# Designing a nanobody against an Algoriphagus PRD domain-containing protein

Target, a PRD domain-containing protein from *Algoriphagus*: METKKINSEPLSYFLTLSPGILTETKDFLFDLMEETARAQSIPADRKEDRIYLISHLHRLFAGLEKQRQ

Starting nanobody, numbered sequentially along its chain: QVQLVESGGGVVQAGGSLRLSCAASGSIDSYSILAWYRQAPGNVRRLVAAIYPGSDFLNYEDSVRGRFTISRDNAENTVSLQMNSLKPEDTAIYYCNVKTGLRGSSNRQESWGQGTQVTVSS

Folding the sequences together gives this model.
Amino acid sequence: METKKINSEPLSYFLTLSPGILTETKDFLFDLMEETARAQSIPADRKEDRIYLISHLHRLFAGLEKQRQ
Amino acid sequence: QVQLVESGGGVVQAGGSLRLSCAASGSIDSYSILAWYRQAPGNVRRLVAAIYPGSDFLNYEDSVRGRFTISRDNAENTVSLQMNSLKPEDTAIYYCNVKTGLRGSSNRQESWGQGTQVTVSS
Repeated sequence: METKKINSEPLSYFLTLSPGILTETKDFLFDLMEETARAQSIPADRKEDRIYLISHLHRLFAGLEKQRQ
Repeated sequence: QVQLVESGGGVVQAGGSLRLSCAASGSIDSYSILAWYRQAPGNVRRLVAAIYPGSDFLNYEDSVRGRFTISRDNAENTVSLQMNSLKPEDTAIYYCNVKTGLRGSSNRQESWGQGTQVTVSS
């Protein structure tokens, strides 16, 4: 597996925003999926793409939450 | 390319139950959207239920919420739809669907089954 180098400073800063930022962000992303699914102003195909992206971000933050020291 | 085969359709009385199953020819990765769609005669195909990648998030059409349950069996490579309290308006061809990637991307993959008929008599 090849990992491309990404500057971690923006993530490090994000982690300082609050003690519970990972949990707060994960829960926010889940709520956003629910809100997006119910929104009547979004065409169905765009709704699907948005929820798909949000679900991957939710998975990312859930993983980061589990890895925290 | 994953091939999908639906089963479990049939004729059932209103108030009854059916369980649809969708067998995949290969492994479905954890980055896929798994869904059931349905199409009534003369209508467009519409989403019934979906499981999104890596999350507990399940999306249901309002008319089936609380009556239908979508589920996945990773060991069997199947997606199922448990349909309870069936109504005549649930009569349709039901299609299994697997999508990976974003619409328009080079990684986009989309597979459909051939469909299974569900007929709910009053």

All structures and binding outcomes described here were predicted by computation rather than measured.

## Design 1: positions 54 and 104

The binder received two replacements, glycine 54 to alanine in CDR2 and glycine 104 to serine in CDR3. Gly54 had only grazed target His58 and Arg59, and Gly104 had no stable contact.

Computed binding rose sharply, making this the best design so far. Ala54 nestled against target Ser55, His56 and Arg59, while Ser104 still lacked a steady partner. The added methyl group plausibly filled space against the target helix, although either replacement could have contributed.

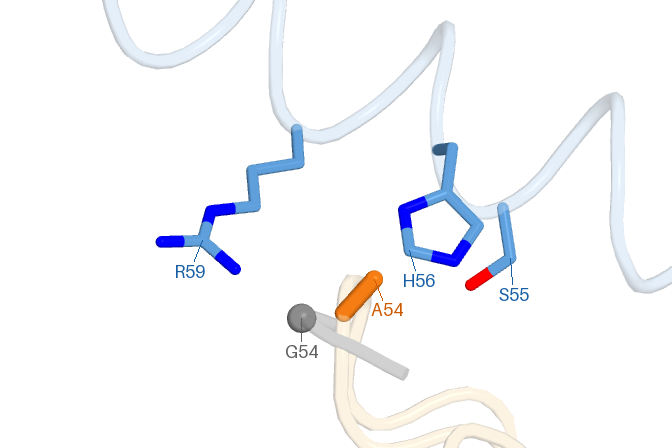
Glycine 54 to alanine, with the old residue in gray, the new one in orange and target Ser55, His56 and Arg59 in blue. These views use one predicted model apiece and draw its polar contacts as dashes; only those that persist from model to model count as bonds in the text.

## Design 2: positions 52 and 55

The CDR2 replacements were tyrosine 52 to phenylalanine and serine 55 to threonine. Binder Tyr52 had rested against target Ile51 and Tyr52, and binder Ser55 against target Met33, Ser55 and His58.

The calculation strongly disfavored the pair, and it was discarded. Phe52 kept its neighbors and added target Glu48, while Thr55 exchanged target Met33 for Arg59. The missing tyrosine hydroxyl or threonine's extra bulk may have been responsible.

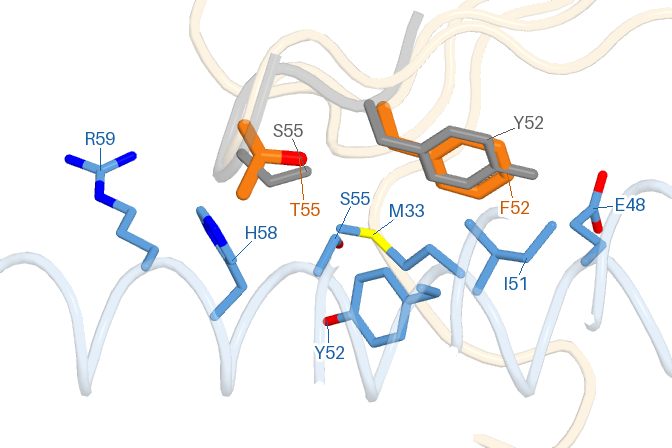
Tyrosine 52 to phenylalanine and serine 55 to threonine, with target Met33, Glu48, Ile51, Tyr52, Ser55, His58 and Arg59.

## Design 3: position 59

The replacement was asparagine 59 to aspartate, at a CDR2 residue that had touched target Ala37.

Computed binding was essentially unchanged, so asparagine stayed. Asp59 only brushed target Ala37 and Ile51, suggesting a position too peripheral for the new charge to matter.

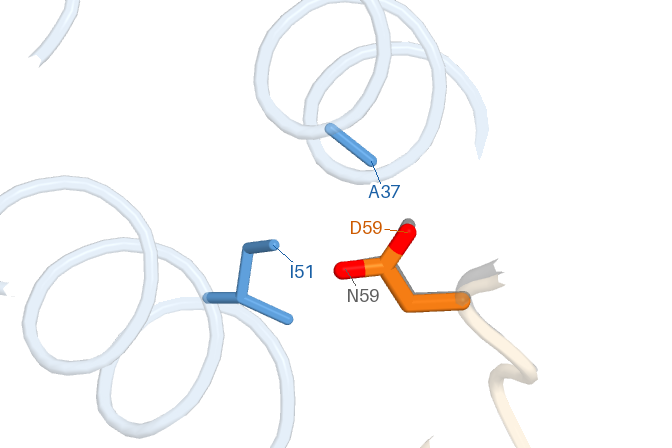
Asparagine 59 to aspartate, beside target Ala37 and Ile51.

## Design 4: positions 55 and 101

Serine 55 to threonine was combined with glycine 101 to alanine in CDR3. Binder Ser55 had contacted target Met33, Ser55 and His58, and Gly101 had skimmed target Tyr52.

Computed binding fell steeply, and neither was kept. Thr55 again traded target Met33 for Arg59, and Ala101 gained nothing. The recurring shift cast suspicion on threonine, though alanine might also have restricted the loop.

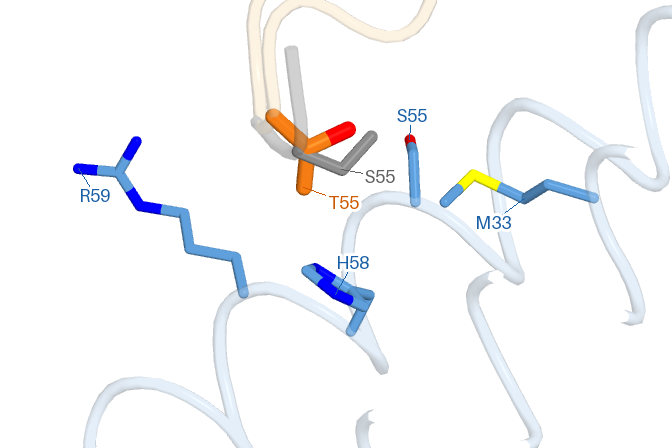
Serine 55 to threonine, with target Met33, Ser55, His58 and Arg59.

## Design 5: positions 57 and 103

The replacements were phenylalanine 57 to leucine in CDR2 and arginine 103 to threonine in CDR3. Phe57 had covered target Phe30, Met33, Glu34, Ala37 and Ile51. Arg103 had formed a salt bridge with target Asp45 and a backbone hydrogen bond to Asp49.

This design was heavily disfavored by the calculation and set aside. Leu57 no longer reached target Ala37 or Ile51, and Thr103 lost the salt bridge but added a hydrogen bond to Asp49. Poorer coverage of the largely nonpolar patch was one likely cost.

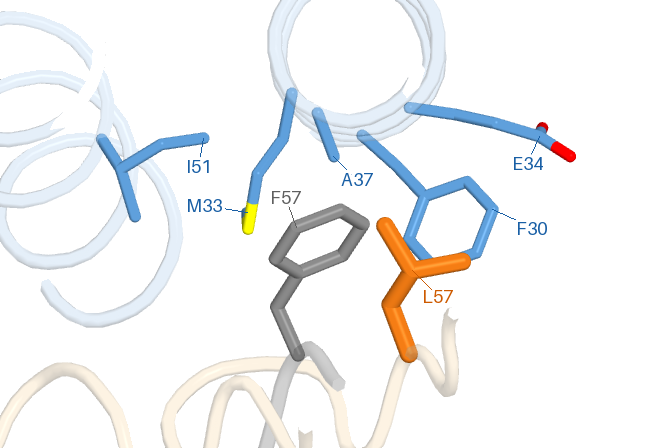
Phenylalanine 57 to leucine, against target Phe30, Met33, Glu34, Ala37 and Ile51.

## Design 6: positions 32 and 101

Serine 32 to leucine in CDR1 accompanied glycine 101 to proline. Ser32 had leaned on target Tyr52, which Gly101 touched only lightly.

Computed binding dropped greatly, and both were rejected. No reliable bound arrangement emerged, so contacts could not explain the result. Leucine's bulk or proline's backbone constraint might have disturbed the fit.

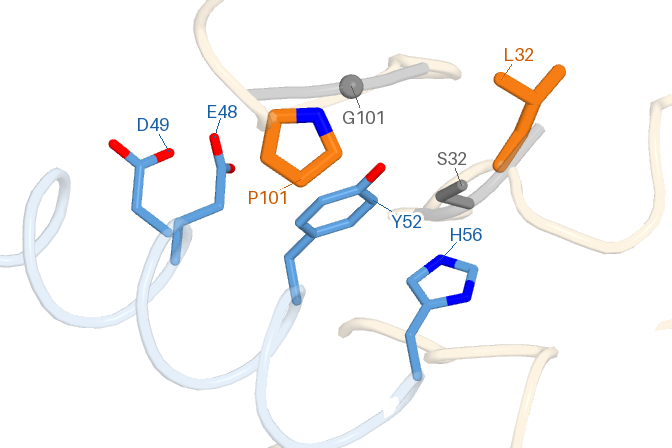
Serine 32 to leucine and glycine 101 to proline, overlaid on the earlier pose near target Glu48, Asp49, Tyr52 and His56.

## Design 7: position 102

The replacement was leucine 102 to proline in CDR3. Leu102 had lain against target Asp49, Tyr52 and Leu53.

The calculation favored proline, and this became the best design so far. Pro102 contacted target Glu48, Asp49 and Tyr52. The backbone hydrogen bond of binder Arg103 moved from target Asp49 to Glu48, and binder Ser104 now bonded to Asp49. Proline's ring probably held the loop in a shape suited to these acidic residues.

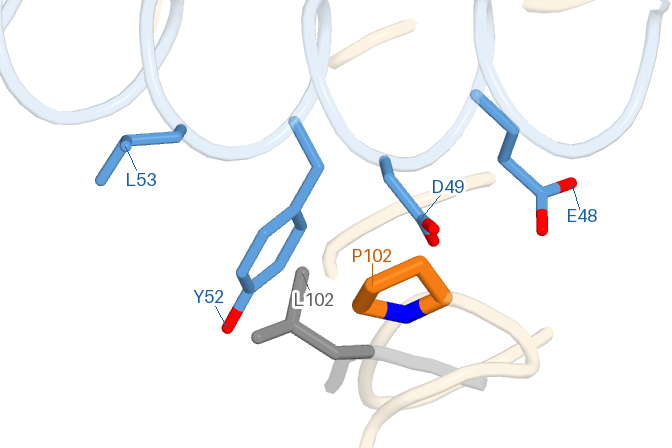
Leucine 102 to proline, with target Glu48, Asp49, Tyr52 and Leu53.

## Design 8: position 52

Tyrosine 52 to phenylalanine was tested alone, removing the hydroxyl from a ring that had contacted target Ile51 and Tyr52.

Computed binding went down substantially, so tyrosine was retained. Phe52 kept both contacts and added target Glu48, but binder Ser32 lost target Tyr52, and binder Ser55 lost Met33 and its backbone hydrogen bond to target Ser55. The hydroxyl had shown no hydrogen bond to the target, so it may have helped indirectly by positioning the loops.

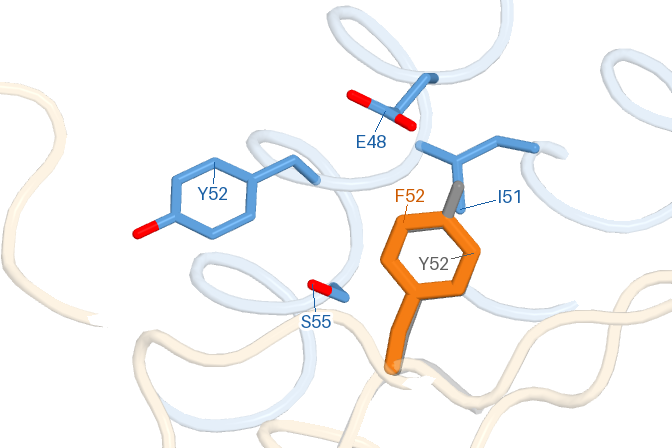
Tyrosine 52 to phenylalanine, with target Glu48, Ile51, Tyr52 and Ser55.

## Design 9: positions 32 and 59

Serine 32 to tryptophan was paired with asparagine 59 to methionine. Ser32 had contacted target Tyr52, while Asn59 had just brushed target Ala37 and Ile51.

The pair was disfavored by the calculation and dropped. Met59 settled against target Ala37, but Trp32 found no steady partner, and binder Ser55 lost its Met33 contact. Tryptophan may have been too large to sit beside the target tyrosine.

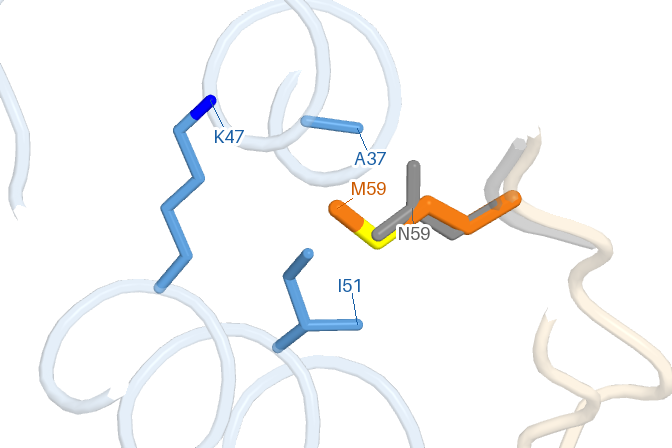
Asparagine 59 to methionine, near target Ala37, Lys47 and Ile51.

## Design 10: positions 59 and 103

Asparagine 59 to aspartate was combined with arginine 103 to alanine. Asn59 had been marginal to the interface, and Arg103 had bonded to target Glu48 only through its backbone.

Computed binding held roughly level, and neither was adopted. Asp59 remained marginal. Ala103 touched target Asp45 and made backbone hydrogen bonds to Glu48 and Asp49, and binder Arg108 gained a salt bridge with Glu48. Binder Ser55, however, lost contacts. The long arginine side chain at 103 appeared dispensable.

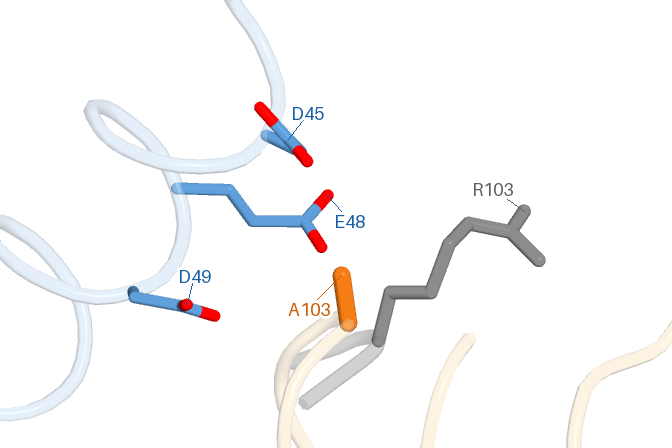
Arginine 103 to alanine, beside target Asp45, Glu48 and Asp49.

## Design 11: positions 55 and 102

The replacements were serine 55 to threonine and proline 102 to alanine. Binder Ser55 had hydrogen-bonded to target Ser55 through both backbone and side chain, and Pro102 had contacted target Glu48, Asp49 and Tyr52.

A large fall in computed binding ruled out the pair. Thr55 bonded to target His58 instead of Ser55, while Ala102 kept proline's neighbors. Altered hydrogen bonding or a looser CDR3 could have accounted for the loss.

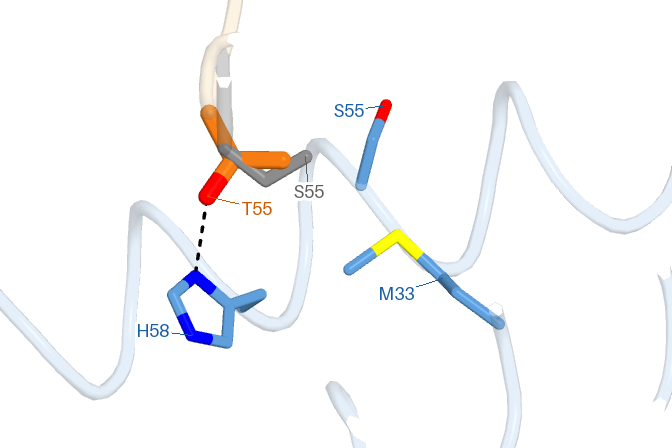
Serine 55 to threonine, with target Met33, Ser55 and His58.

## Design 12: positions 54 and 102

Alanine 54 to proline accompanied proline 102 to phenylalanine. Ala54 had sat against target Ser55, His56 and Arg59, and Pro102 against target Glu48, Asp49 and Tyr52.

Computed binding went down, and the best design so far stood. Pro54 preserved alanine's contacts. Phe102 traded target Glu48 for Leu53, resembling the original leucine, and binder Ser104 lost its bond to Asp49. This suggested a partial undoing of the CDR3 arrangement, though Pro54 could have shared the blame.

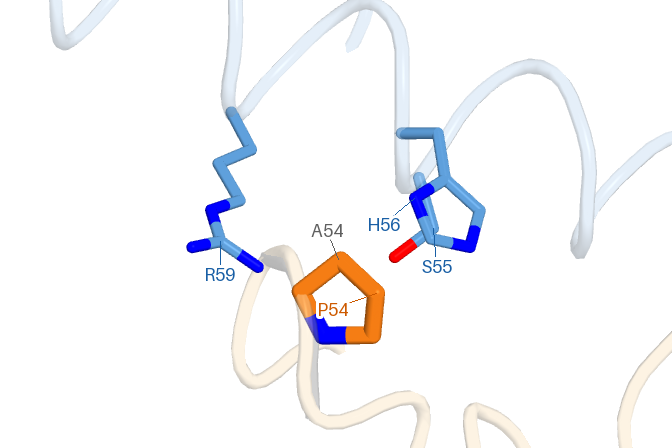
Alanine 54 to proline, against target Ser55, His56 and Arg59.

## Design 13: positions 32 and 103

Serine 32 to proline was paired with arginine 103 to alanine. Ser32 had touched target Tyr52, and the Arg103 backbone had bonded to target Glu48.

Computed binding went up, and both entered the best design so far. Pro32 kept the tyrosine contact. Ala103 repeated its design 10 contacts, the backbone of binder Ser104 bonded to target Asp49, and binder Arg108 paired with Glu48. This time binder Ser55 kept its contacts. Proline may have steadied CDR1, although its contribution was not isolated.

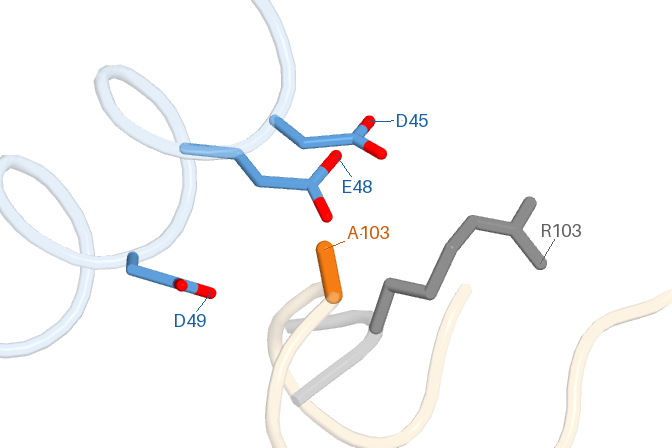
Arginine 103 to alanine, with target Asp45, Glu48 and Asp49.

## Design 14: positions 32 and 57

The replacements were proline 32 to asparagine and phenylalanine 57 to tryptophan. Pro32 had contacted target Tyr52, and Phe57 had spanned target Phe30, Met33, Glu34, Ala37 and Ile51.

The calculation strongly disfavored this design, which was abandoned. Both new residues kept the same neighbors, but binder Ser55 lost target Met33 and rearranged its hydrogen bonds. The larger ring may have displaced CDR2, or CDR1 may have slackened without proline.

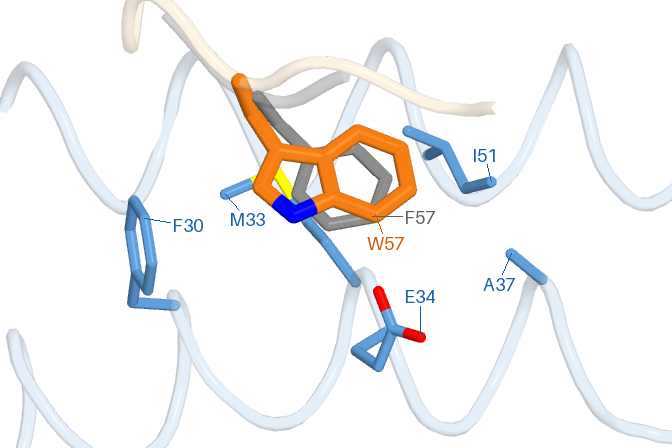
Phenylalanine 57 to tryptophan, against target Phe30, Met33, Glu34, Ala37 and Ile51.

## Design 15: positions 52 and 103

Tyrosine 52 to phenylalanine was combined with alanine 103 to threonine. Binder Tyr52 had contacted target Ile51 and Tyr52, while Ala103 had touched target Asp45 and bonded through its backbone to Glu48 and Asp49.

Computed binding declined severely, and neither was carried forward. The complex could not be modelled with confidence. Phe52 had already been costly alone, leaving the effect of Thr103 uncertain.

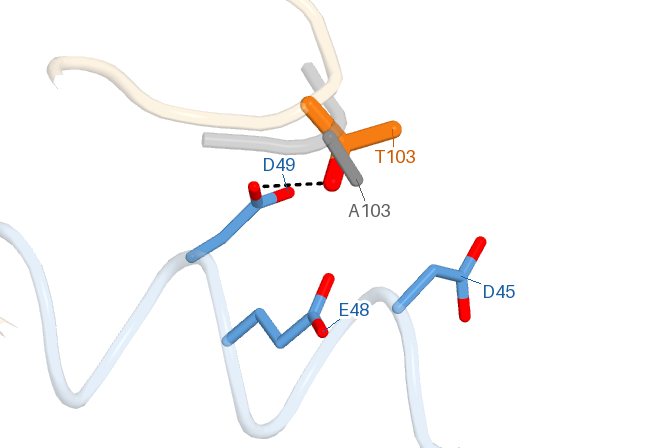
Alanine 103 to threonine, near target Asp45, Glu48 and Asp49.

## Design 16: position 33

The replacement was isoleucine 33 to phenylalanine, at a CDR1 residue that had fitted against target Glu48 and Tyr52.

Phenylalanine was strongly disfavored by the calculation, so isoleucine remained. Phe33 contacted only target Glu48, and binder Ser55 lost its hydrogen bonds to target Ser55. The rigid ring probably fitted poorly and shifted the neighboring loop.

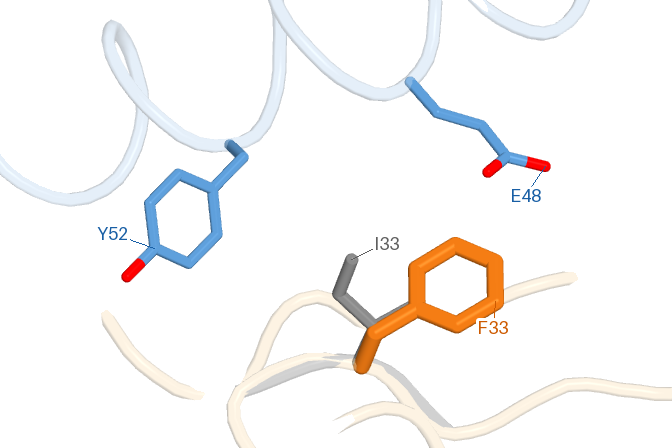
Isoleucine 33 to phenylalanine, with target Glu48 and Tyr52.

## Design 17: positions 32 and 33

Proline 32 to glycine accompanied isoleucine 33 to valine. Both old residues had rested on target Tyr52, and Ile33 also on Glu48.

Computed binding fell a long way, and the pair was rejected. Both smaller residues only grazed their former partners, and binder Ser55 again lost its bonds to target Ser55. Trimming both side chains likely left the target tyrosine poorly covered.

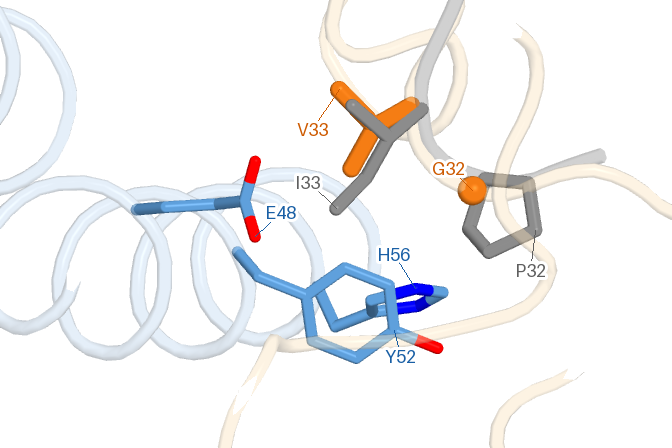
Proline 32 to glycine and isoleucine 33 to valine, near target Glu48, Tyr52 and His56.

## Design 18: positions 52 and 103

The replacements were tyrosine 52 to tryptophan and alanine 103 to asparagine. Binder Tyr52 had lain against target Ile51 and Tyr52, and Ala103 against target Asp45, with backbone bonds to Glu48 and Asp49.

The calculation disfavored the pair by a wide margin, and it was not kept. Asn103 hydrogen-bonded to all of those acidic residues, and Trp52 added target Glu48, but binder Ser55 lost Met33 and rearranged its bonds. Like phenylalanine, tryptophan may have mispositioned CDR2, outweighing any benefit from asparagine.

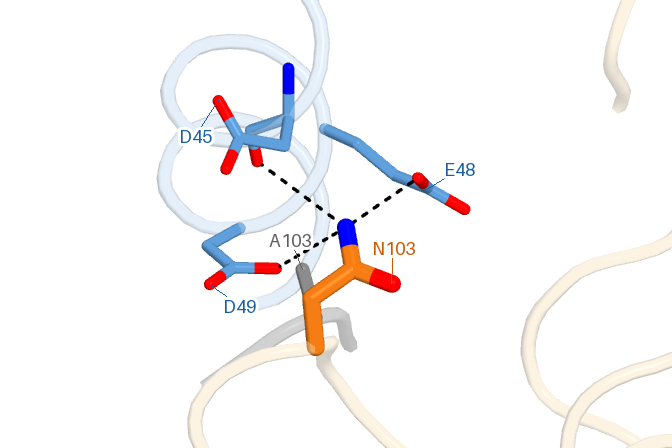
Alanine 103 to asparagine, with target Asp45, Glu48 and Asp49.

## The best design

Design 13 was the best overall, carrying Pro32, Ala54, Pro102, Ala103 and Ser104. Its interface was predicted with confidence, and its computed binding far exceeded that of the starting nanobody.

Final sequence: QVQLVESGGGVVQAGGSLRLSCAASGSIDSYPILAWYRQAPGNVRRLVAAIYPASDFLNYEDSVRGRFTISRDNAENTVSLQMNSLKPEDTAIYYCNVKTGPASSSNRQESWGQGTQVTVSS

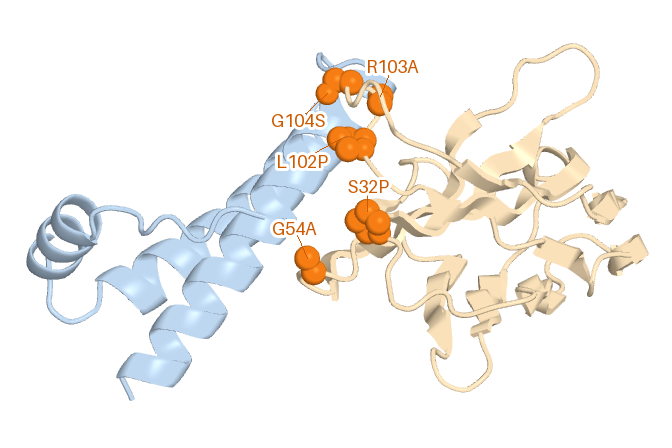
The final complex, with the target in pale blue, the binder in pale orange and side chains that differ from the start as orange spheres.

## What the predictions favor for this target

The predictions favored a close fit around target Tyr52, supplied by binder Pro32, Ile33, Tyr52 and Pro102. In CDR2, they favored Phe57 over the patch around target Phe30, Met33 and Ile51, with small residues beside it: Ala54 against target His56 and Arg59, and Ser55 hydrogen-bonded to target Ser55.

At the acidic patch of target Asp45, Glu48 and Asp49, the preferred CDR3 combined a rigid Pro102 with hydrogen bonds from Ala103 and Ser104. Binder Lys99 and Arg108 supplied salt bridges to Glu48, so position 103 needed no charge. Binder position 59 tolerated either asparagine or aspartate.

The clearest replacements to avoid were phenylalanine at binder position 33 or 52, each disfavored alone. Paired replacements also argued, less directly, against threonine at 55, bulky residues at 32, departures from glycine at 101, shrinking residue 33 and resizing residue 57. Added contacts did not reliably raise computed binding, especially when the neighboring loops lost their fit.